The target is the outer membrane protein assembly factor BamE domain-containing protein from Planctomycetota.

Target sequence (residues cited without a prefix): MSQIKNLLLLCCLLLFTGCGNPITKDNYSEIKTGMTIDEVESILGTGTEQASSDASFGGISIDMKSMVWQDEEKIISITFSHDKVQSKSQIGL

Starting antibody Fv (heavy chain H: and light chain L:, each numbered sequentially): VH: QVQLVQSGAEVKKPGASVKVSCKASGYTGIYYFIHWVRQAPGQGLEWMGRISFNNGYTKYAPRLQDRVTMTRDTSTSTVYMELSSLRSEDTAVYYCAREDVLRPWGMDVWGQGTTVTVSS VL: DVVMTQSPLSLPVTLGQPASISCKSSQSLLDDDGNLALNWFQQRPGQSPRRLIYKASNRDSGVPDRFSGSGSGTDFTLKISRVEAEDVGVYYCMQHLQLYITFGQGTRLEIK

Every structure described here, like every gain, loss or lack of change in binding, is a computational estimate rather than a measurement.

## Mutant 1: H:L102F

After H:L102F, the binder is predicted to bind more tightly than the starting design. H:Leu102, in CDR-H3, rests against Gln50 and Ser66 of the target. Phenylalanine keeps both contacts and extends to the strand residues Met67, Val68 and Ser77, suggesting that its flat ring covers surface that leucine leaves open. This mutant becomes the current lead.

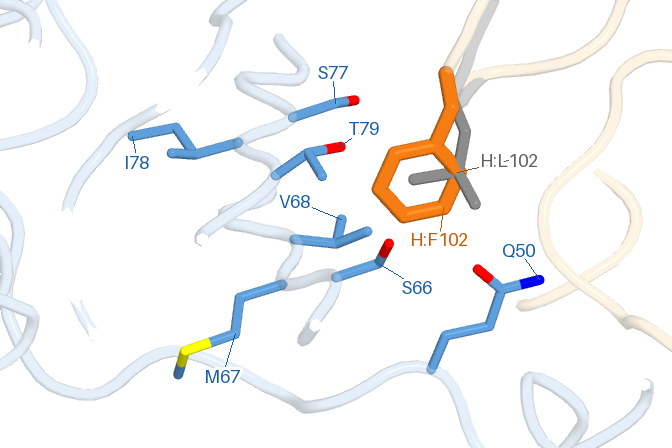
H:L102F beside Gln50, Ser66, Met67, Val68 and Ser77, with the old side chain gray, the new one orange and target residues blue. Here and below, any dashes link polar atoms that lie close in one sampled model; the description keeps to bonds found in a majority of the models.

## Mutant 2: H:F102Y

After H:F102Y, the binder is expected to lose affinity relative to the current lead. Tyrosine forms a hydrogen bond to Gln50 but gives up contact with Met67. The new bond may not repay the cost of accommodating and desolvating a hydroxyl group, and phenylalanine stays.

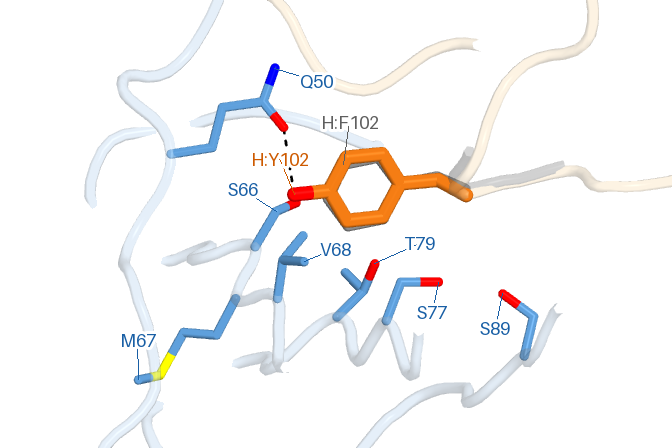
H:F102Y with Gln50, Ser66, Met67, Val68 and Ser77 of the target.

## Mutant 3: H:F33L

The substitution H:F33L tightens the binder's predicted hold on the target. In CDR-H1, H:Phe33 lies against Ile75 and Ile91, whereas leucine meets only Ile91. Elsewhere, H:Asn55 gains a hydrogen bond to Gln70 and L:Asp32 loses its packing against Lys25. These contacts do not clearly explain the improvement, although a smaller side chain may relieve crowding. H:Leu33 is carried forward.

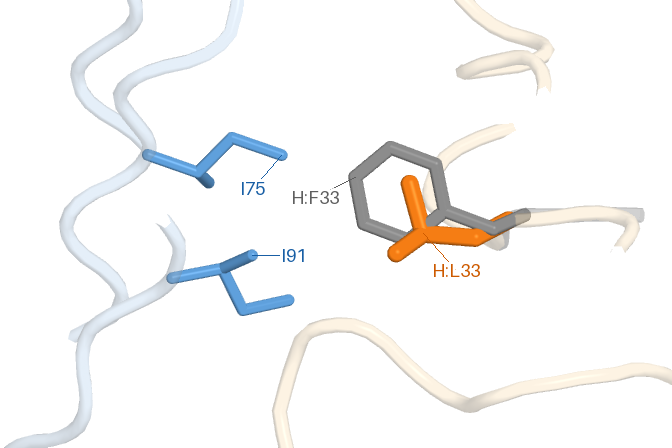
H:F33L beside the target's Ile75 and Ile91.

## Mutant 4: H:Y31D

Grafting H:Y31D onto the current lead leaves its modelled grip essentially unchanged. This CDR-H1 tyrosine touches Gln50 and Val68, and aspartate retains only Gln50. New packing of H:Asn54 against Gln70 and of H:Val101 against Ile91 may offset the loss of the ring. The substitution is not retained.

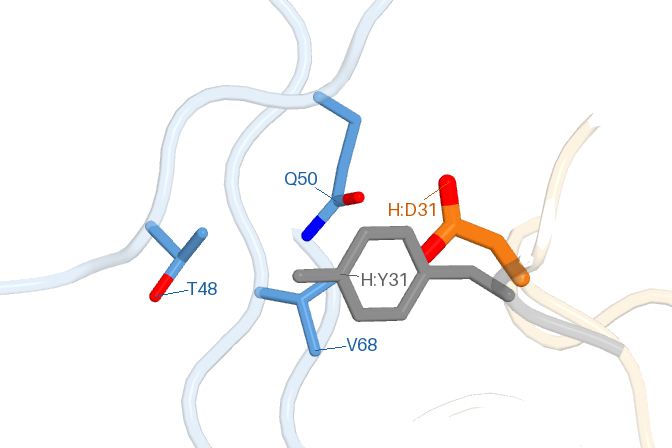
H:Y31D near Thr48, Gln50 and Val68.

## Mutant 5: H:N55D

Predicted binding after H:N55D is about the same. Aspartate resembles asparagine in shape and preserves the hydrogen bond from this CDR-H2 position to Gln70. H:Ser52 loses its own bond to Gln70, while L:Leu99 comes into contact with Glu73. The added charge brings no evident advantage, and H:Asn55 remains.

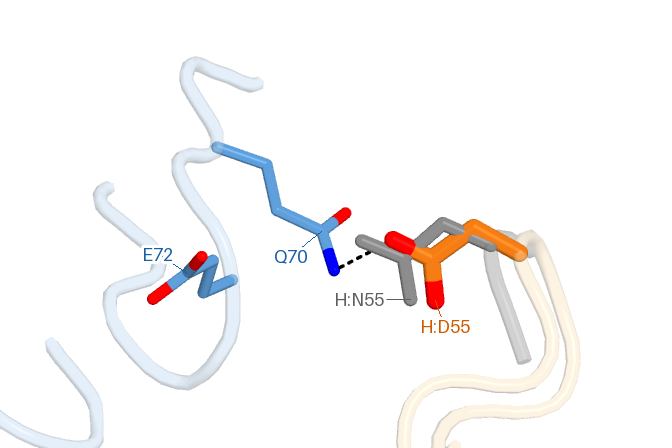
H:N55D alongside Gln70 and Glu72.

## Mutant 6: H:L33I

Set against the current lead, the H:L33I mutant is practically indistinguishable in computed binding. Leucine sits against Ile91, while isoleucine only grazes Ile75 and Ile91. L:Asp32 regains its packing against Lys25, and the bond from H:Ser52 to Gln70 disappears. Since the two isomers fare alike, modest size may matter more here than close contact. Leucine is kept.

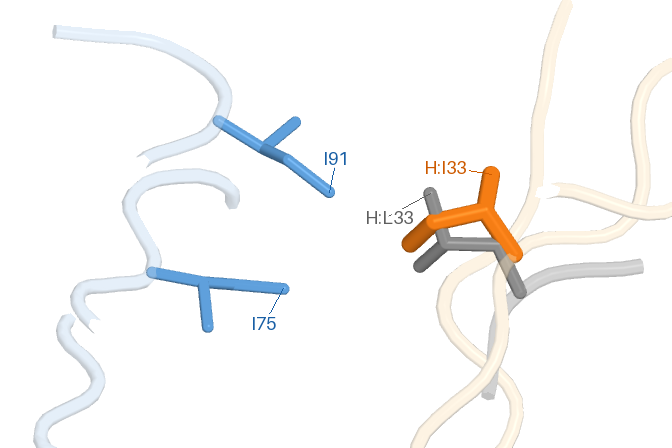
H:L33I with Ile75 and Ile91 of the target.

## Mutant 7: H:S52I

After H:S52I, the binder is predicted to bind more tightly. H:Ser52, in CDR-H2, hydrogen-bonds to Gln70, whereas isoleucine settles against Glu73 and Ile75. H:Asn55 also loses its bond to Gln70, so burying nonpolar surface here appears to outweigh the polar interactions surrendered. This mutant becomes the current lead.

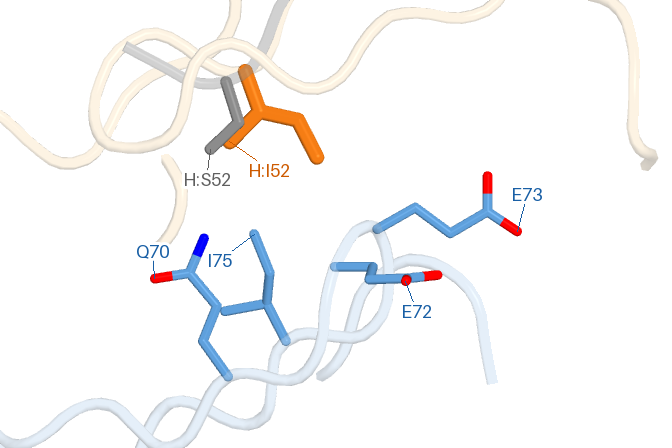
H:S52I among Gln70, Glu72, Glu73 and Ile75.

## Mutant 8: H:P104H

After H:P104H, the binder is expected to show lower affinity than the current lead. H:Pro104, in CDR-H3, fits against the strand residues Ser89 and Ile91, but histidine makes no lasting contact with the target. H:Val101 gains a backbone hydrogen bond to Ser89 and contact with Ile91, and L:Asp33 forms a salt bridge with Lys88. These additions apparently fail to compensate, and proline stays.

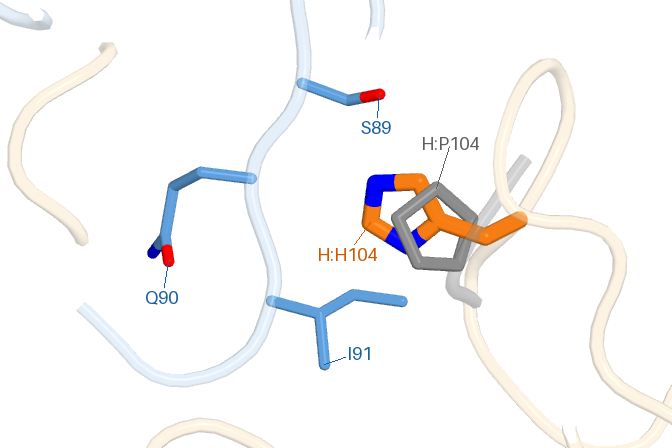
H:P104H near Ser89, Gln90 and Ile91.

## Mutant 9: L:Q98T

With L:Q98T, the binder's predicted hold is neither tighter nor looser. Neither glutamine nor threonine consistently reaches the target from this CDR-L3 position, which fits the neutral result. The current lead is unchanged.

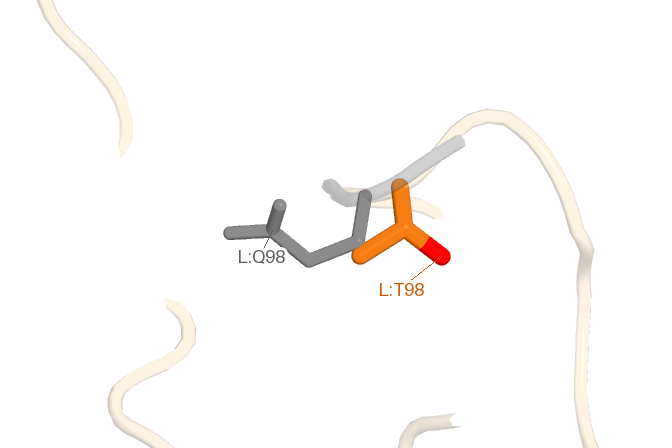
L:Q98T, with no target residue close enough to be drawn.

## Mutant 10: H:F102W

Introducing H:F102W into the current lead loosens its modelled grip. Tryptophan preserves the packing partners of phenylalanine and adds a hydrogen bond to Gln50, while the backbones of H:Trp102 and H:Val101 both bond to Ser89. The contacts alone therefore do not explain the loss. Together with the tyrosine result, it suggests that the site disfavors rings larger or more polar than that of phenylalanine, which is retained.

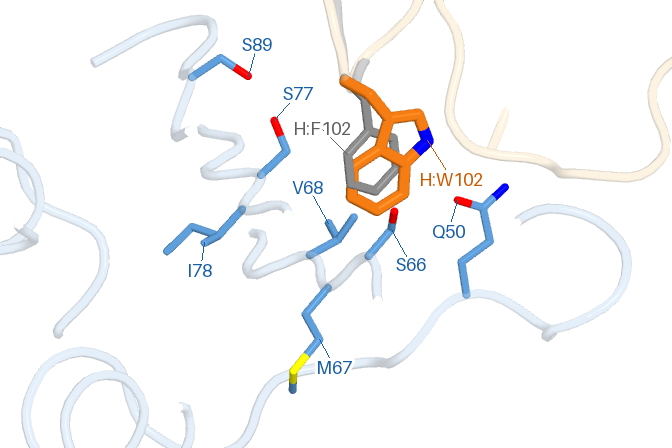
H:F102W with Gln50, Ser66, Met67, Val68, Ser77 and Ser89.

## Mutant 11: L:H96Y

Computed binding after L:H96Y is much the same. L:His96, in CDR-L3, has no persistent contact with the target, and the larger tyrosine establishes none. The substitution is set aside.

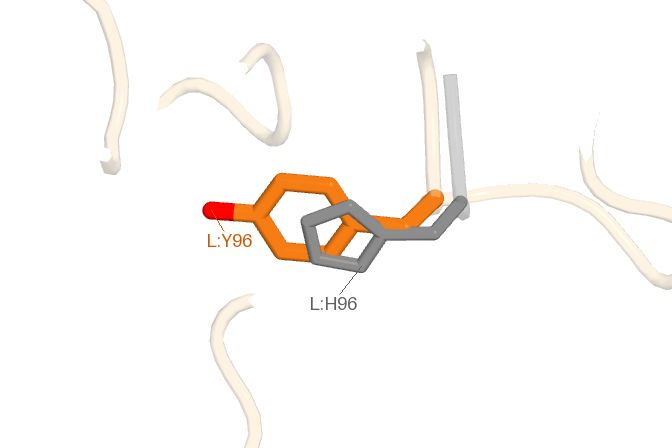
L:H96Y, with no target residue near enough to appear.

## Mutant 12: H:I52V

Compared with the current lead, the H:I52V mutant is inferior in predicted binding. Valine, one carbon smaller, still meets Ile75 but no longer reaches Glu73. Hydrophobic character thus seems most useful here when the side chain spans both residues. H:Ile52 stays.

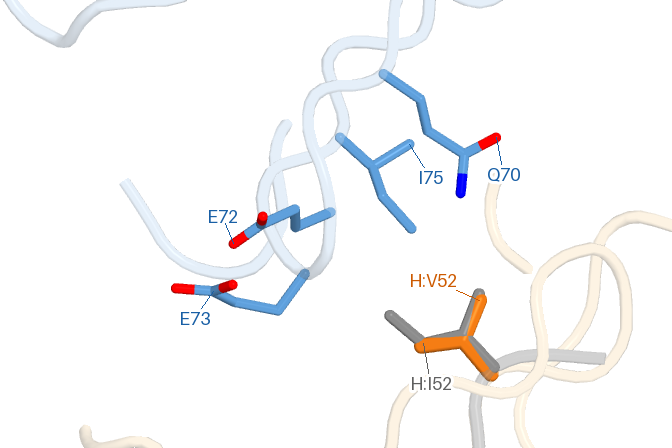
H:I52V beside Gln70, Glu72, Glu73 and Ile75.

## Mutant 13: H:V101D

After H:V101D, the binder is predicted to bind far more loosely. H:Val101, in CDR-H3, lies against Ile75 and hydrogen-bonds through its backbone to Ser77. Aspartate keeps both interactions and adds a backbone bond to Ser89. The penalty probably comes from placing a carboxylate against nonpolar Ile75, where it sheds water without gaining a countercharge. Valine is retained.

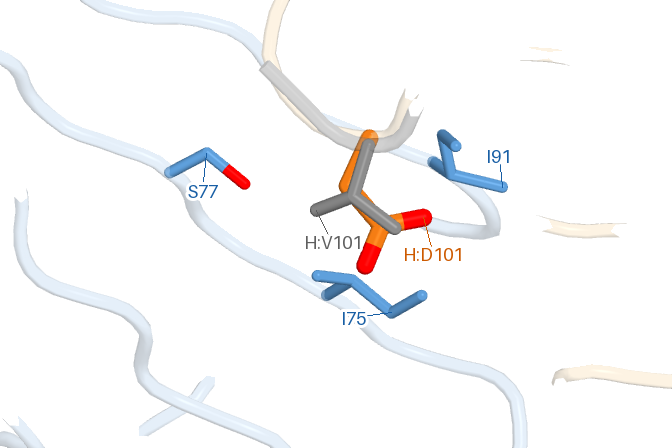
H:V101D among Ile75, Ser77 and Ile91.

## Mutant 14: L:D32S

After L:D32S, the binder is expected to roughly match the current lead in affinity. L:Asp32, in CDR-L1, rests against the helix residue Lys25 and forms a salt bridge with it, whereas serine merely brushes Lys25 and Tyr28. The ion pair appears to contribute little, perhaps because water competes for both charges. The current lead keeps aspartate.

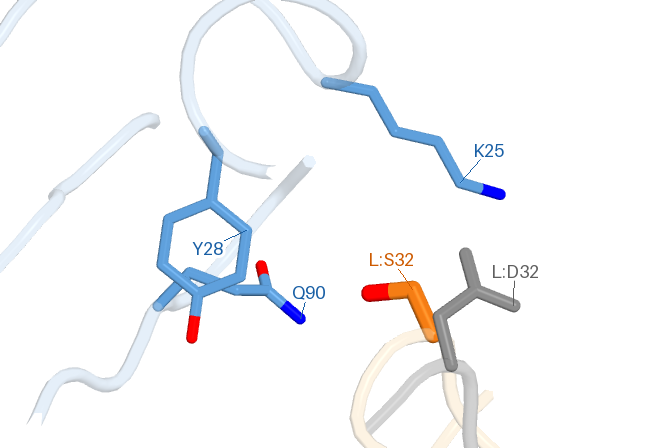
L:D32S near Lys25, Tyr28 and Gln90.

## Mutant 15: H:P104Y

The effect of H:P104Y is a looser predicted hold on the target. Like histidine, tyrosine forfeits the packing against Ser89 and Ile91 and finds no stable replacement. The backbone bond from H:Val101 to Ser89 and the salt bridge from L:Asp33 to Lys88 again appear. Both results suggest that proline's compact ring, or its restraint on the loop, suits this site, and it remains.

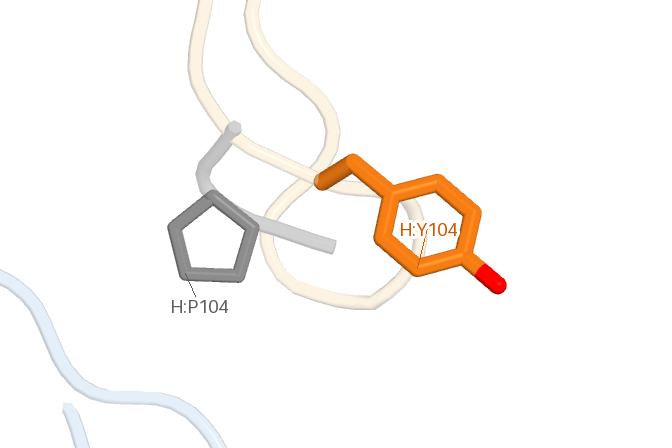
H:P104Y, with the old binder laid onto the new pose and no target residue close enough to be drawn.

## The final design and what the predictions favor

The highest-ranked design combines H:L102F, H:F33L and H:S52I. It is predicted to bind far better than the starting Fv, and its interface is modelled with confidence.

Final sequence: VH: QVQLVQSGAEVKKPGASVKVSCKASGYTGIYYLIHWVRQAPGQGLEWMGRIIFNNGYTKYAPRLQDRVTMTRDTSTSTVYMELSSLRSEDTAVYYCAREDVFRPWGMDVWGQGTTVTVSS VL: DVVMTQSPLSLPVTLGQPASISCKSSQSLLDDDGNLALNWFQQRPGQSPRRLIYKASNRDSGVPDRFSGSGSGTDFTLKISRVEAEDVGVYYCMQHLQLYITFGQGTRLEIK

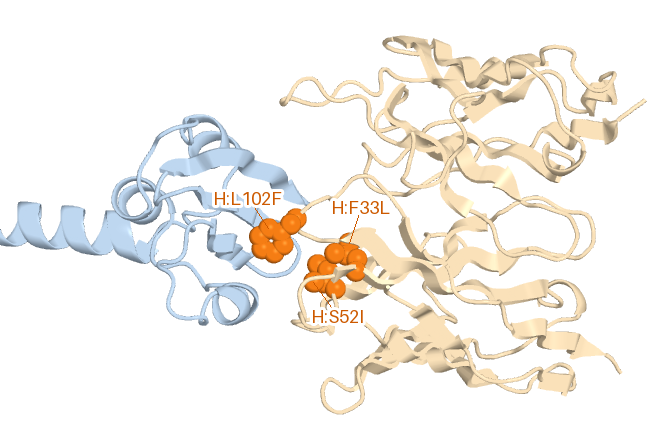
The final complex, with the target pale blue, the binder pale orange and the side chains that differ from the start as orange spheres.

The predictions favor nonpolar side chains of closely matched size against the target's strands. In CDR-H3, these are H:Phe102 across Gln50, Ser66, Met67, Val68 and Ser77, H:Val101 against Ile75, and H:Pro104 against Ser89 and Ile91. H:Ile52 extends this surface over Glu73 and Ile75, and H:33 is better served by leucine or isoleucine than by phenylalanine.

Other contacts accompany this core in the final model. H:Arg50 pairs with Glu73, H:Asn54 bonds to Gln70, H:Asn55 bonds to the backbone of Glu72, H:Tyr57 covers Glu72 and Glu73, and L:Asp33 bonds to Tyr28. Of these positions only H:55 is varied, and it tolerates its substitution, as do H:31, L:32, L:96 and L:98.

The predictions most strongly disfavor aspartate at H:101. They also argue against histidine or tyrosine at H:104, leucine, tyrosine or tryptophan at H:102, and the shorter serine or valine at H:52. On this target, additional hydrogen bonds appear to be a poor exchange for a well-fitted nonpolar contact.